The target is a RelE/StbE family addiction module toxin from the Parcubacteria group: MRYLITEEGLKTFKLLPKSIQKRILNKLDFIFENDNPLNFAKKLNYFEYGEYRMRIGDYRASFDVKKNVAYFLKFGHRKDIYK

The starting binder is an antibody Fv, numbered sequentially along each chain: VH: EVQLVQSGAEVKKPGESLKISCKGSGYKSNYIWSGWVRQMPGKGLEWMGMIDRVDSDTRYSPSFQGQVTISADKSITTAYLQWSSLKASDTAMYYCARSGDDPGTGVFDPWGQGTLVTVSS VL: DIVMTQTPLSSPVTLGQPASISCRSSQSLLDDDGDNLLSWLQQRPGQPPRLLIYKASNRYSGVPDRFSGSGAGTDFTLKISRVEAEDVGVYYCMQGTEEPYTFGGGTKVEIK

Predicted structure:
Amino acid sequence: MRYLITEEGLKTFKLLPKSIQKRILNKLDFIFENDNPLNFAKKLNYFEYGEYRMRIGDYRASFDVKKNVAYFLKFGHRKDIYK
Amino acid sequence: EVQLVQSGAEVKKPGESLKISCKGSGYKSNYIWSGWVRQMPGKGLEWMGMIDRVDSDTRYSPSFQGQVTISADKSITTAYLQWSSLKASDTAMYYCARSGDDPGTGVFDPWGQGTLVTVSS
Amino acid sequence: DIVMTQTPLSSPVTLGQPASISCRSSQSLLDDDGDNLLSWLQQRPGQPPRLLIYKASNRYSGVPDRFSGSGAGTDFTLKISRVEAEDVGVYYCMQGTEEPYTFGGGTKVEIK
């Protein structure tokens, strides 16, 4: 499974500190090289911001999956991502 | 199946350094965090800290911050717990355990067999 | 730090009878997703800890169904419906809501 950050996802991704941006990308690269990347994700019951969510330290990332590609829609601190 | 194998028991004197290891078998693992737990003789469990193998994010319990060093070897699935100068009060059993990306869930599996460290004159 | 208080300290039980262990936290263990980040561990004599229950009530893979967890917020319970000889050991609750992660003091289950 590959991942892509959408234009919508980039809006919130770029608001994060640059050190956090680097940590997120490194962790996504590791996770998506895994045989089963969705094992690291929680399926959301109400998905205004995507079908799935990943935890990356104190940060959260939400995404949709289409044709075996994860499309990242939003990034944020755990307290802020659903606002 | 993934197993964690810890380095063997140690008998040391106060002031000596020590590095113990926790090695996982198998590369295909969903684990991200390696954690360390101390159990003093006849006592309960204490979380010492943990390390994220992907980005080396290292978290310590305040009780152990500055007392030990937690590290990992990214190319070999091995985590380490290290003292620069052992004290008699470091005599304990030390366990390692692994978790995915959410260690707060408490899903630590597998656990290592433990390393007994004895520090005495 | 979140203080975890376990009771009883010791639980002698007749084979085949139930056992109940209580864990109380100094603050709520609910996370932002509404999960209670409380787990239960078993440590048999001479063995490493073993995960039984996570998120208050979820039985881990390979754990017998005589083990069940319940509770929310600050009050949690582990129940063993019918104690077997292999259940002898020390049981710990652990919270993962806030670092440092902390354990209860342990409850020794033994056969009387």
């Amino acid at each position: 499974m590959r991942y892509l950050i959408t234009e919508e996802g980039l809006k919130t991704f770029k608001l994060l500190p640059k050190s956090i941006q680097k940590r997120i990308l490194n962790k996504l690269d590791f996770i998506f090289e895994n045989d089963n990347p969705l094992n690291f994700a929680k399926k959301l019951n109400y998905f205004e911001y995507g079908e799935y969510r990943m935890r990356i330290g104190d940060y959260r990332a939400s995404f949709d999956v289409k044709k075996n590609v994860a499309y990242f829609l939003k990034f944020g601190h755990r307290k802020d991502i659903y606002k | 199946e993934v197993q964690l194998v810890q380095s063997g028991a140690e008998v040391k004197k106060p002031g000596e350094s020590l590095k113990i290891s926790c090695k996982g078998s198998g590369y295909k693992s969903n684990y991200i965090w390696s954690g360390w737990v101390r159990q003093m003789p006849g006592k309960g469990l204490e979380w010492m800290g943990m390390i994220d193998r992907v980005d080396s994010d290292t978290r310590y319990s305040p009780s152990f911050q500055g007392q030990v060093t937690i590290s990992a070897d990214k190319s070999i699935t091995t985590a380490y717990l290290q003292w620069s100068s052992l004290k008699a009060s470091d005599t304990a059993m030390y366990y390692c355990a692994r978790s995915g990306d959410d260690p707060g869930t408490g899903v630590f599996d597998p656990w290592g067999q433990g390393t007994l460290v004895t520090v005495s004159s | 730090d979140i203080v975890m208080t376990q009771t009883p300290l010791s639980s002698p039980v007749t084979l085949g009878q139930p056992a109940s262990i209580s864990c109380r936290s100094s603050q709520s263990l609910l996370d932002d997703d509404g999960d209670n980040l409380l787990s239960w561990l078993q440590q048999r004599p001479g063995q490493p800890p073993r995960l039984l229950i996570y998120k208050a009530s979820n039985r881990y893979s390979g754990v017998p169904d005589r083990f069940s967890g319940s509770g929310a917020g600050t009050d949690f319970t582990l129940k063993i419906s019918r104690v077997e000889a292999e259940d002898v050991g020390v049981y710990y609750c652990m919270q993962g809501t806030e670092e440092p992660y902390t354990f209860g003091g342990g409850t020794k289950v033994e056969i009387k």

The site is rich in positive charge. On a target helix, R23 forms salt bridges with VH D55 and D57, and K27 with VH D52. Target F30 and F40 offer aromatic surface to the first two VH loops. Target R53 and R55, in a strand, and K42, in a loop, meet aspartates from the third VH loop and the first VL loop. All structures and outcomes here are computed, so experiments might show something different.

Is the effect of VH K28G with VL D33Y on affinity positive, negative or null? VH K28 has no steady target contact, while VL D33 forms a salt bridge with target R53.

Negative, by prediction, and no reliable pose emerges. Losing an acid beside arginine is a plausible cause, though the two replacements are not tested separately.

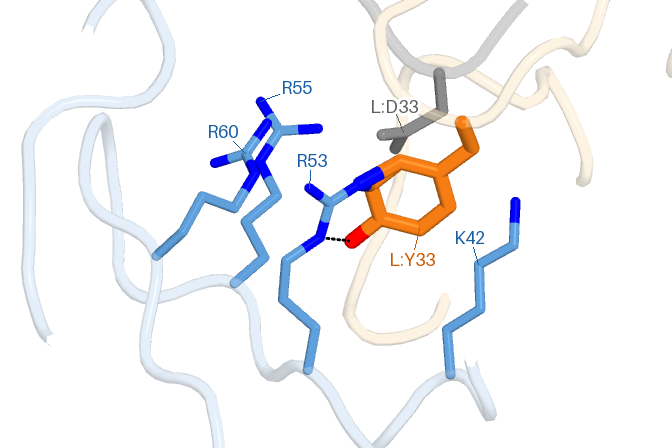
VL D33Y near target K42, R53, R55 and R60, with the old side chain gray, the new one orange and target residues blue. Each close-up shows one of several predicted models, with close polar atoms joined by dashes; a bond that most other predictions lack is treated as absent in the text.

With VH N30A/W33Y/V54I, does the binder become less sticky? VH N30 hydrogen-bonds to target N34 and rests on F40, VH W33 has no steady contact, and VH V54 lies against target K27 and F30.

Yes, it is predicted to be less sticky, and its placement is uncertain. Alanine cannot make a side-chain hydrogen bond, and isoleucine may crowd the helix.

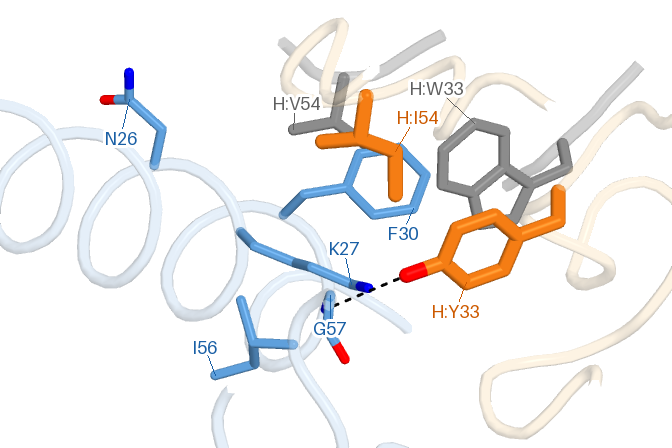
VH W33Y/V54I with target N26, K27, F30, I56 and G57.

What does VL D31Y/D32S do to affinity? VL D31 pairs with target R55, and VL D32 grazes target R78 and K79.

It reduces predicted affinity. The new contacts cannot be assigned, but removing two acids probably weakens attraction to this basic patch.

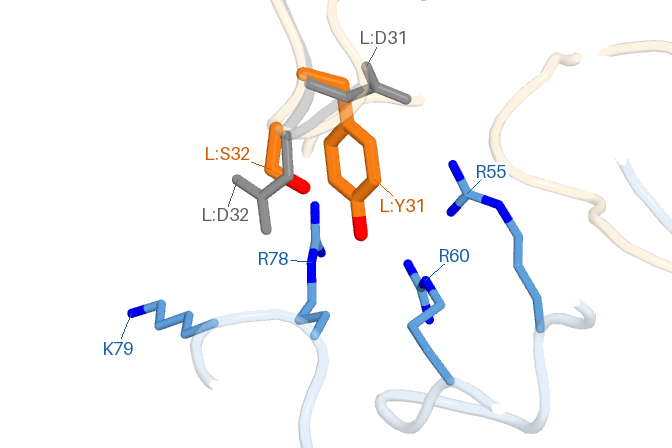
VL D31Y/D32S laid onto the earlier pose, with target R55, R60, R78 and K79.

How is the favourability of binding affected by VH I32Q/D52E? VH I32 sits against target K27, F30 and F40, and VH D52 forms a salt bridge with that lysine.

Computed favourability goes down, with no dependable pose. Polar glutamine may suit the aromatic patch poorly, or glutamate may overshoot the lysine.

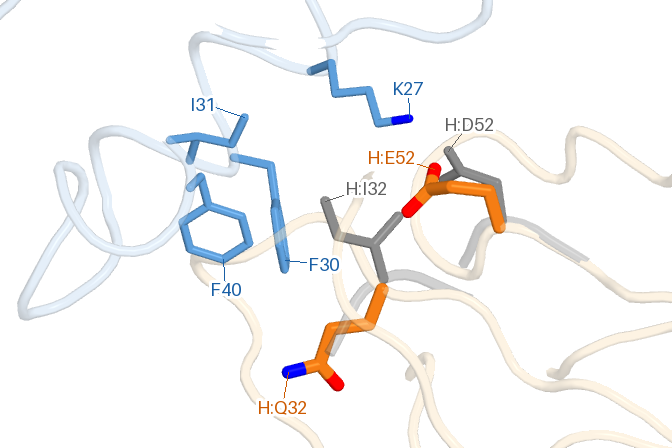
VH I32Q/D52E laid onto the earlier pose, with target K27, F30, I31 and F40.

Is the effect of VH D102E/T105E with VL D33E positive, negative or null? VH D102 pairs with target R55 and VL D33 with target R53, while VH T105 has no steady partner.

The predicted effect is positive, and this design replaces the start as the running best. VH E105 forms salt bridges with target R53, R55 and R60, while VH E102 only brushes target A41 and K42. VL E33 bridges target K42 and R53 and lies against Y82, hydrogen-bonding to it. VH D101 also gains a salt bridge to target R53. Extra charge and longer reach probably suit this basic cluster, though no single replacement can take the credit.

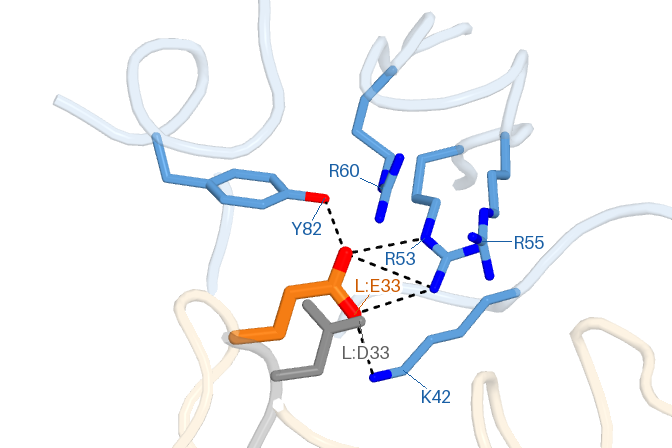
VL D33E with target K42, R53, R55, R60 and Y82.

Does VH V54W make the binder less sticky? The valine, in the second VH loop, rests on target K27 and F30.

Yes, far less sticky in the prediction, which yields no trustworthy pose. This replacement stands alone, so the loss belongs to it. Tryptophan is probably too bulky for the space against the helix.

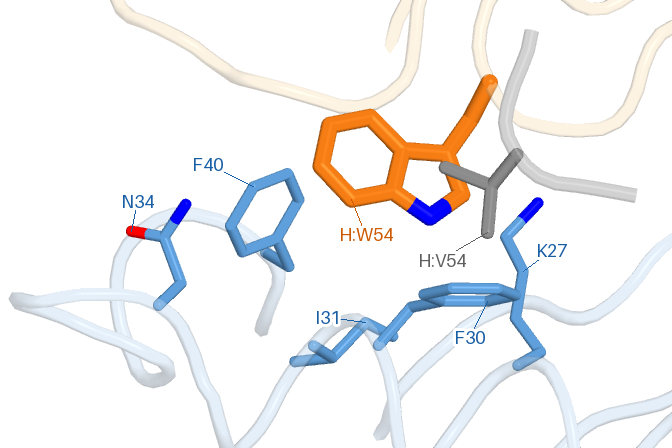
VH V54W with target K27, F30, I31, N34 and F40.

What does VH W33Y with VL E33D do to affinity? VH W33 skims target R55, while VL E33 engages target K42, R53 and Y82.

It reduces modelled affinity and leaves the pose unresolved. Aspartate keeps the charge but is one carbon shorter, so it may not reach all those partners. The smaller ring at VH 33 could also contribute.

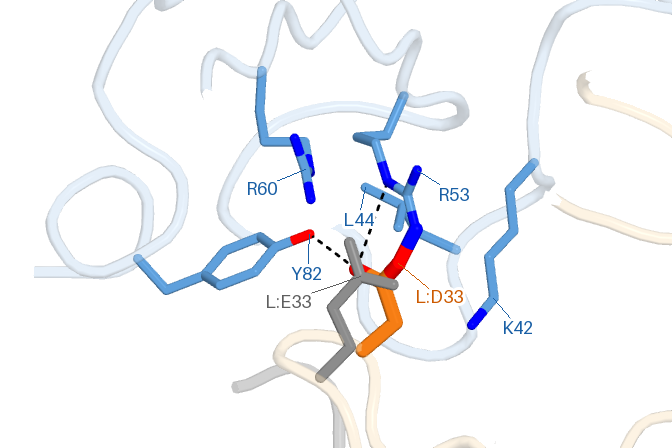
VL E33D with target K42, L44, R53, R60 and Y82.

How does VH S29E/D52N/D101Y affect the favourability of binding? VH S29 lightly touches target F40, and VH D52 and D101 pair with target K27 and R53, respectively.

Predicted favourability goes down sharply. No reliable structure shows why, but neither asparagine nor tyrosine has the charge to sustain those salt bridges, and the acid added at VH 29 apparently does not compensate.

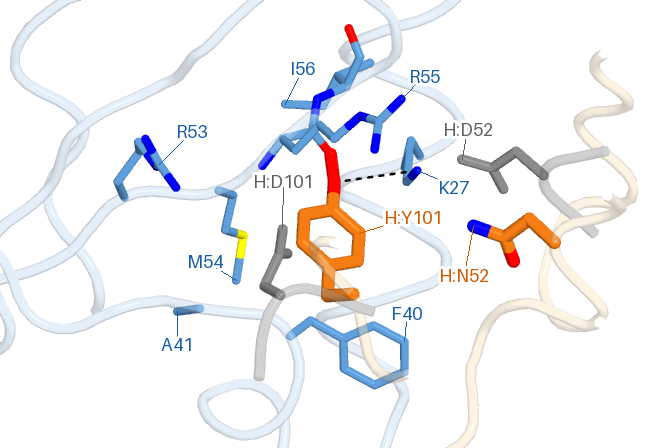
VH D52N/D101Y with target residues including K27, F40, R53 and R55.

Is the effect of VH N30P/D57E positive, negative or null? VH N30 now only brushes target N39 and F40, while VH D57 lies against target R23 in a salt bridge.

Strongly negative, as computed, with the new contacts uncertain. Proline may distort the first VH loop, and the longer acid may fit the arginine less well.

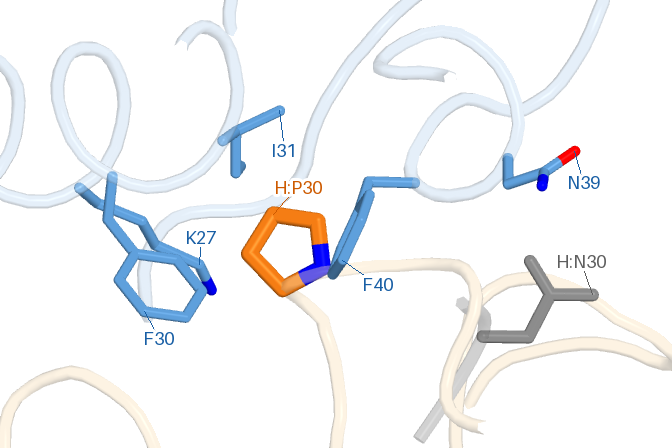
VH N30P laid onto the earlier pose, with target K27, F30, I31, N39 and F40.

With VH D52S/V54K, does the binder become less sticky? VH D52 pairs with target K27, and VH V54 touches both that lysine and target F30.

Yes, it is expected to be far less sticky, and it cannot be placed with confidence. Removing an acid while adding a positive charge near target K27 plausibly turns attraction into repulsion.

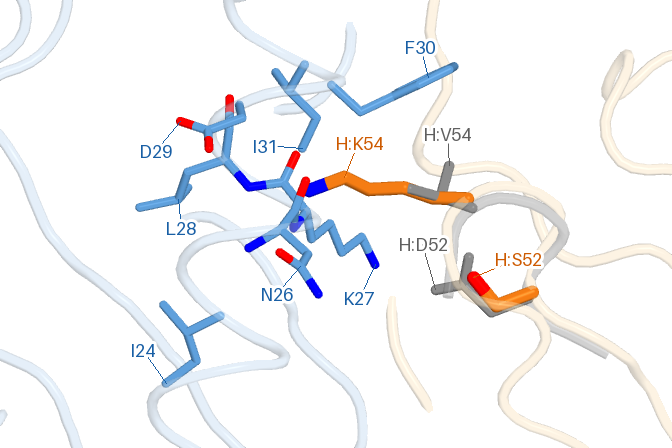
VH D52S/V54K laid onto the earlier pose, with target residues including N26, K27, F30 and I31.

What does VH D57K with VL Y101D do to affinity? VH D57 pairs with target R23, and VL Y101, in the third VL loop, grazes target R55.

It greatly reduces predicted affinity, leaving no dependable pose. Charge reversal beside target R23 is a likely cause, although losing the VL tyrosine may matter too.

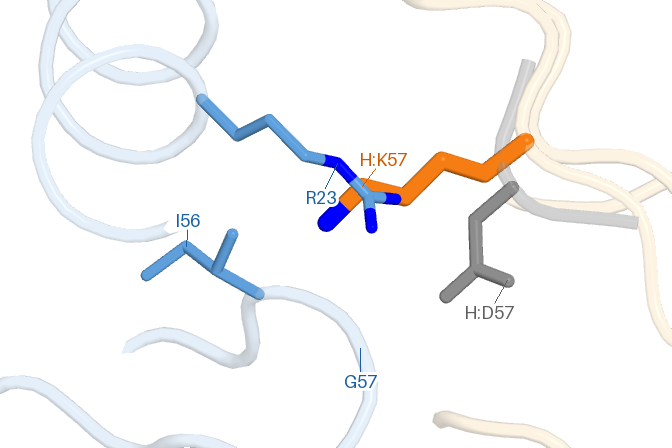
VH D57K laid onto the earlier pose, with target R23, I56 and G57.

How is the favourability of binding affected by VH N30S/Y31N? VH N30 makes glancing contact with target N39 and F40, and VH Y31 has no steady partner.

Computed favourability goes up, making this the running best. VH S30 settles against target N39, while VH N31 has no steady contact. VH S29 gains a hydrogen bond to target N34, and VH I32 loses its packing against target F40. The smaller side chains may let the loop seat itself better.

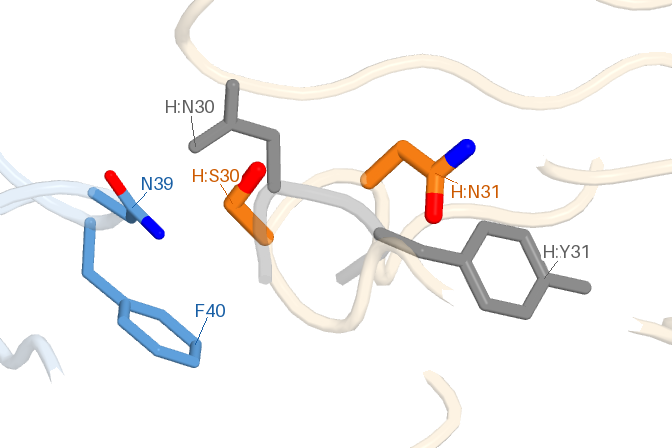
VH N30S/Y31N with target N39 and F40.

Is the effect of VH P103Y/F108Y positive, negative or null? Both positions lie in the third VH loop, without steady target contacts.

Positive, by prediction, so both replacements join the running best. Neither tyrosine steadily touches the target, though VL E33 now also presses against target K42. An effect on loop shape is possible, but the contacts do not establish it.

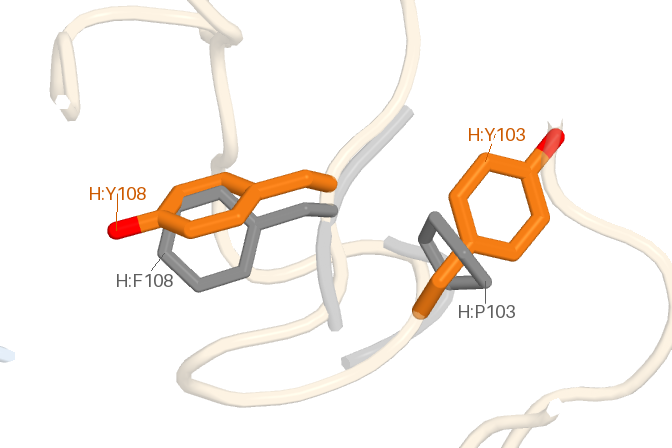
VH P103Y/F108Y, with no target residue close enough to draw.

Does VL G96S make the binder less sticky? This glycine, in the third VL loop, makes no lasting contact with the target.

No, it is predicted to become stickier, and the serine is carried forward. It has no steady target contact either, so the contacts leave this gain unexplained.

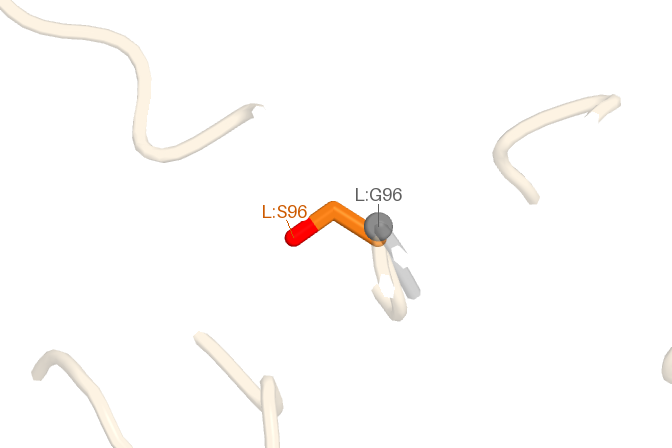
VL G96S, with no target residue near enough to show.

What does VH S30K with VL E33D/Y60F do to affinity? In the running best, VH S30 rests on target N39 and F40 and hydrogen-bonds to the N39 backbone. VL E33 engages target K42, R53, R60 and Y82, while VL Y60 has no steady partner.

It greatly reduces modelled affinity. VH K30 still touches target N39 but loses the hydrogen bond and the F40 contact. VL D33 keeps target K42 and picks up L44 and N45, giving up R53, R60 and Y82, and VL F60 gains no contact. Salt bridges from VH D101 to target R53 and from VL D32 to target R78 also disappear. The thinner charge network probably contributes, though the replacements are not separated.

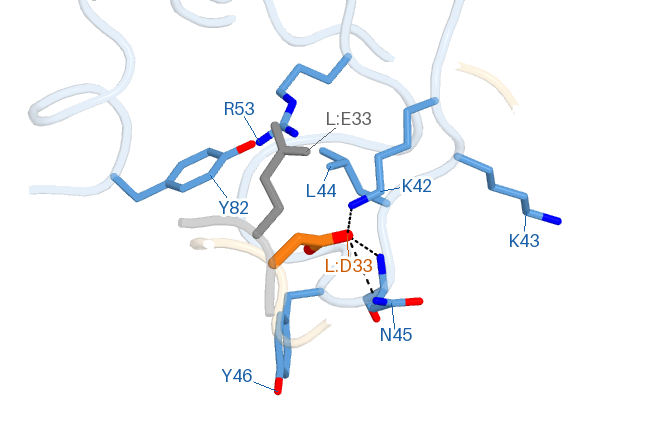
VL E33D with target residues including K42, L44, N45, R53 and Y82.

The overall best carries VH N30S/Y31N/D102E/P103Y/T105E/F108Y and VL D33E/G96S, and is predicted to bind far better than the start: VH: EVQLVQSGAEVKKPGESLKISCKGSGYKSSNIWSGWVRQMPGKGLEWMGMIDRVDSDTRYSPSFQGQVTISADKSITTAYLQWSSLKASDTAMYYCARSGDEYGEGVYDPWGQGTLVTVSS VL: DIVMTQTPLSSPVTLGQPASISCRSSQSLLDDEGDNLLSWLQQRPGQPPRLLIYKASNRYSGVPDRFSGSGAGTDFTLKISRVEAEDVGVYYCMQSTEEPYTFGGGTKVEIK

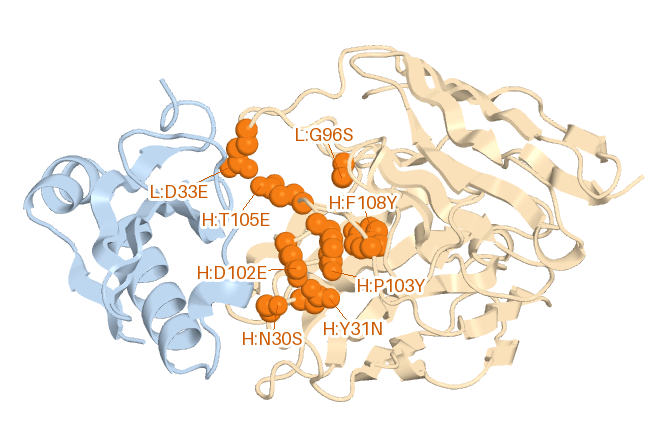
The final complex, with the target pale blue, the binder pale orange and side chains that differ from the start as orange spheres.

Against this target, the predictions favour acids with the appropriate reach. Glutamates at VH 105 and VL 33, together with VH D101, engage the cluster of target K42, R53, R55 and R60, flanked by VL D32 and D35. Aspartates at VH 52, 55 and 57 serve target R23 and K27. Near target F30 and F40, compact side chains are favoured: valine at VH 54 for packing, and serines at VH 29 and 30 for hydrogen bonds. VL S96 and the pair VH Y103/Y108 are favoured without steady target contact.

The predictions argue most directly against tryptophan at VH 54. On the less specific evidence of combined replacements, they also discourage removing interface acids, placing lysine beside the basic helix, shortening VL E33, or lengthening the aspartates at VH 52 and 57.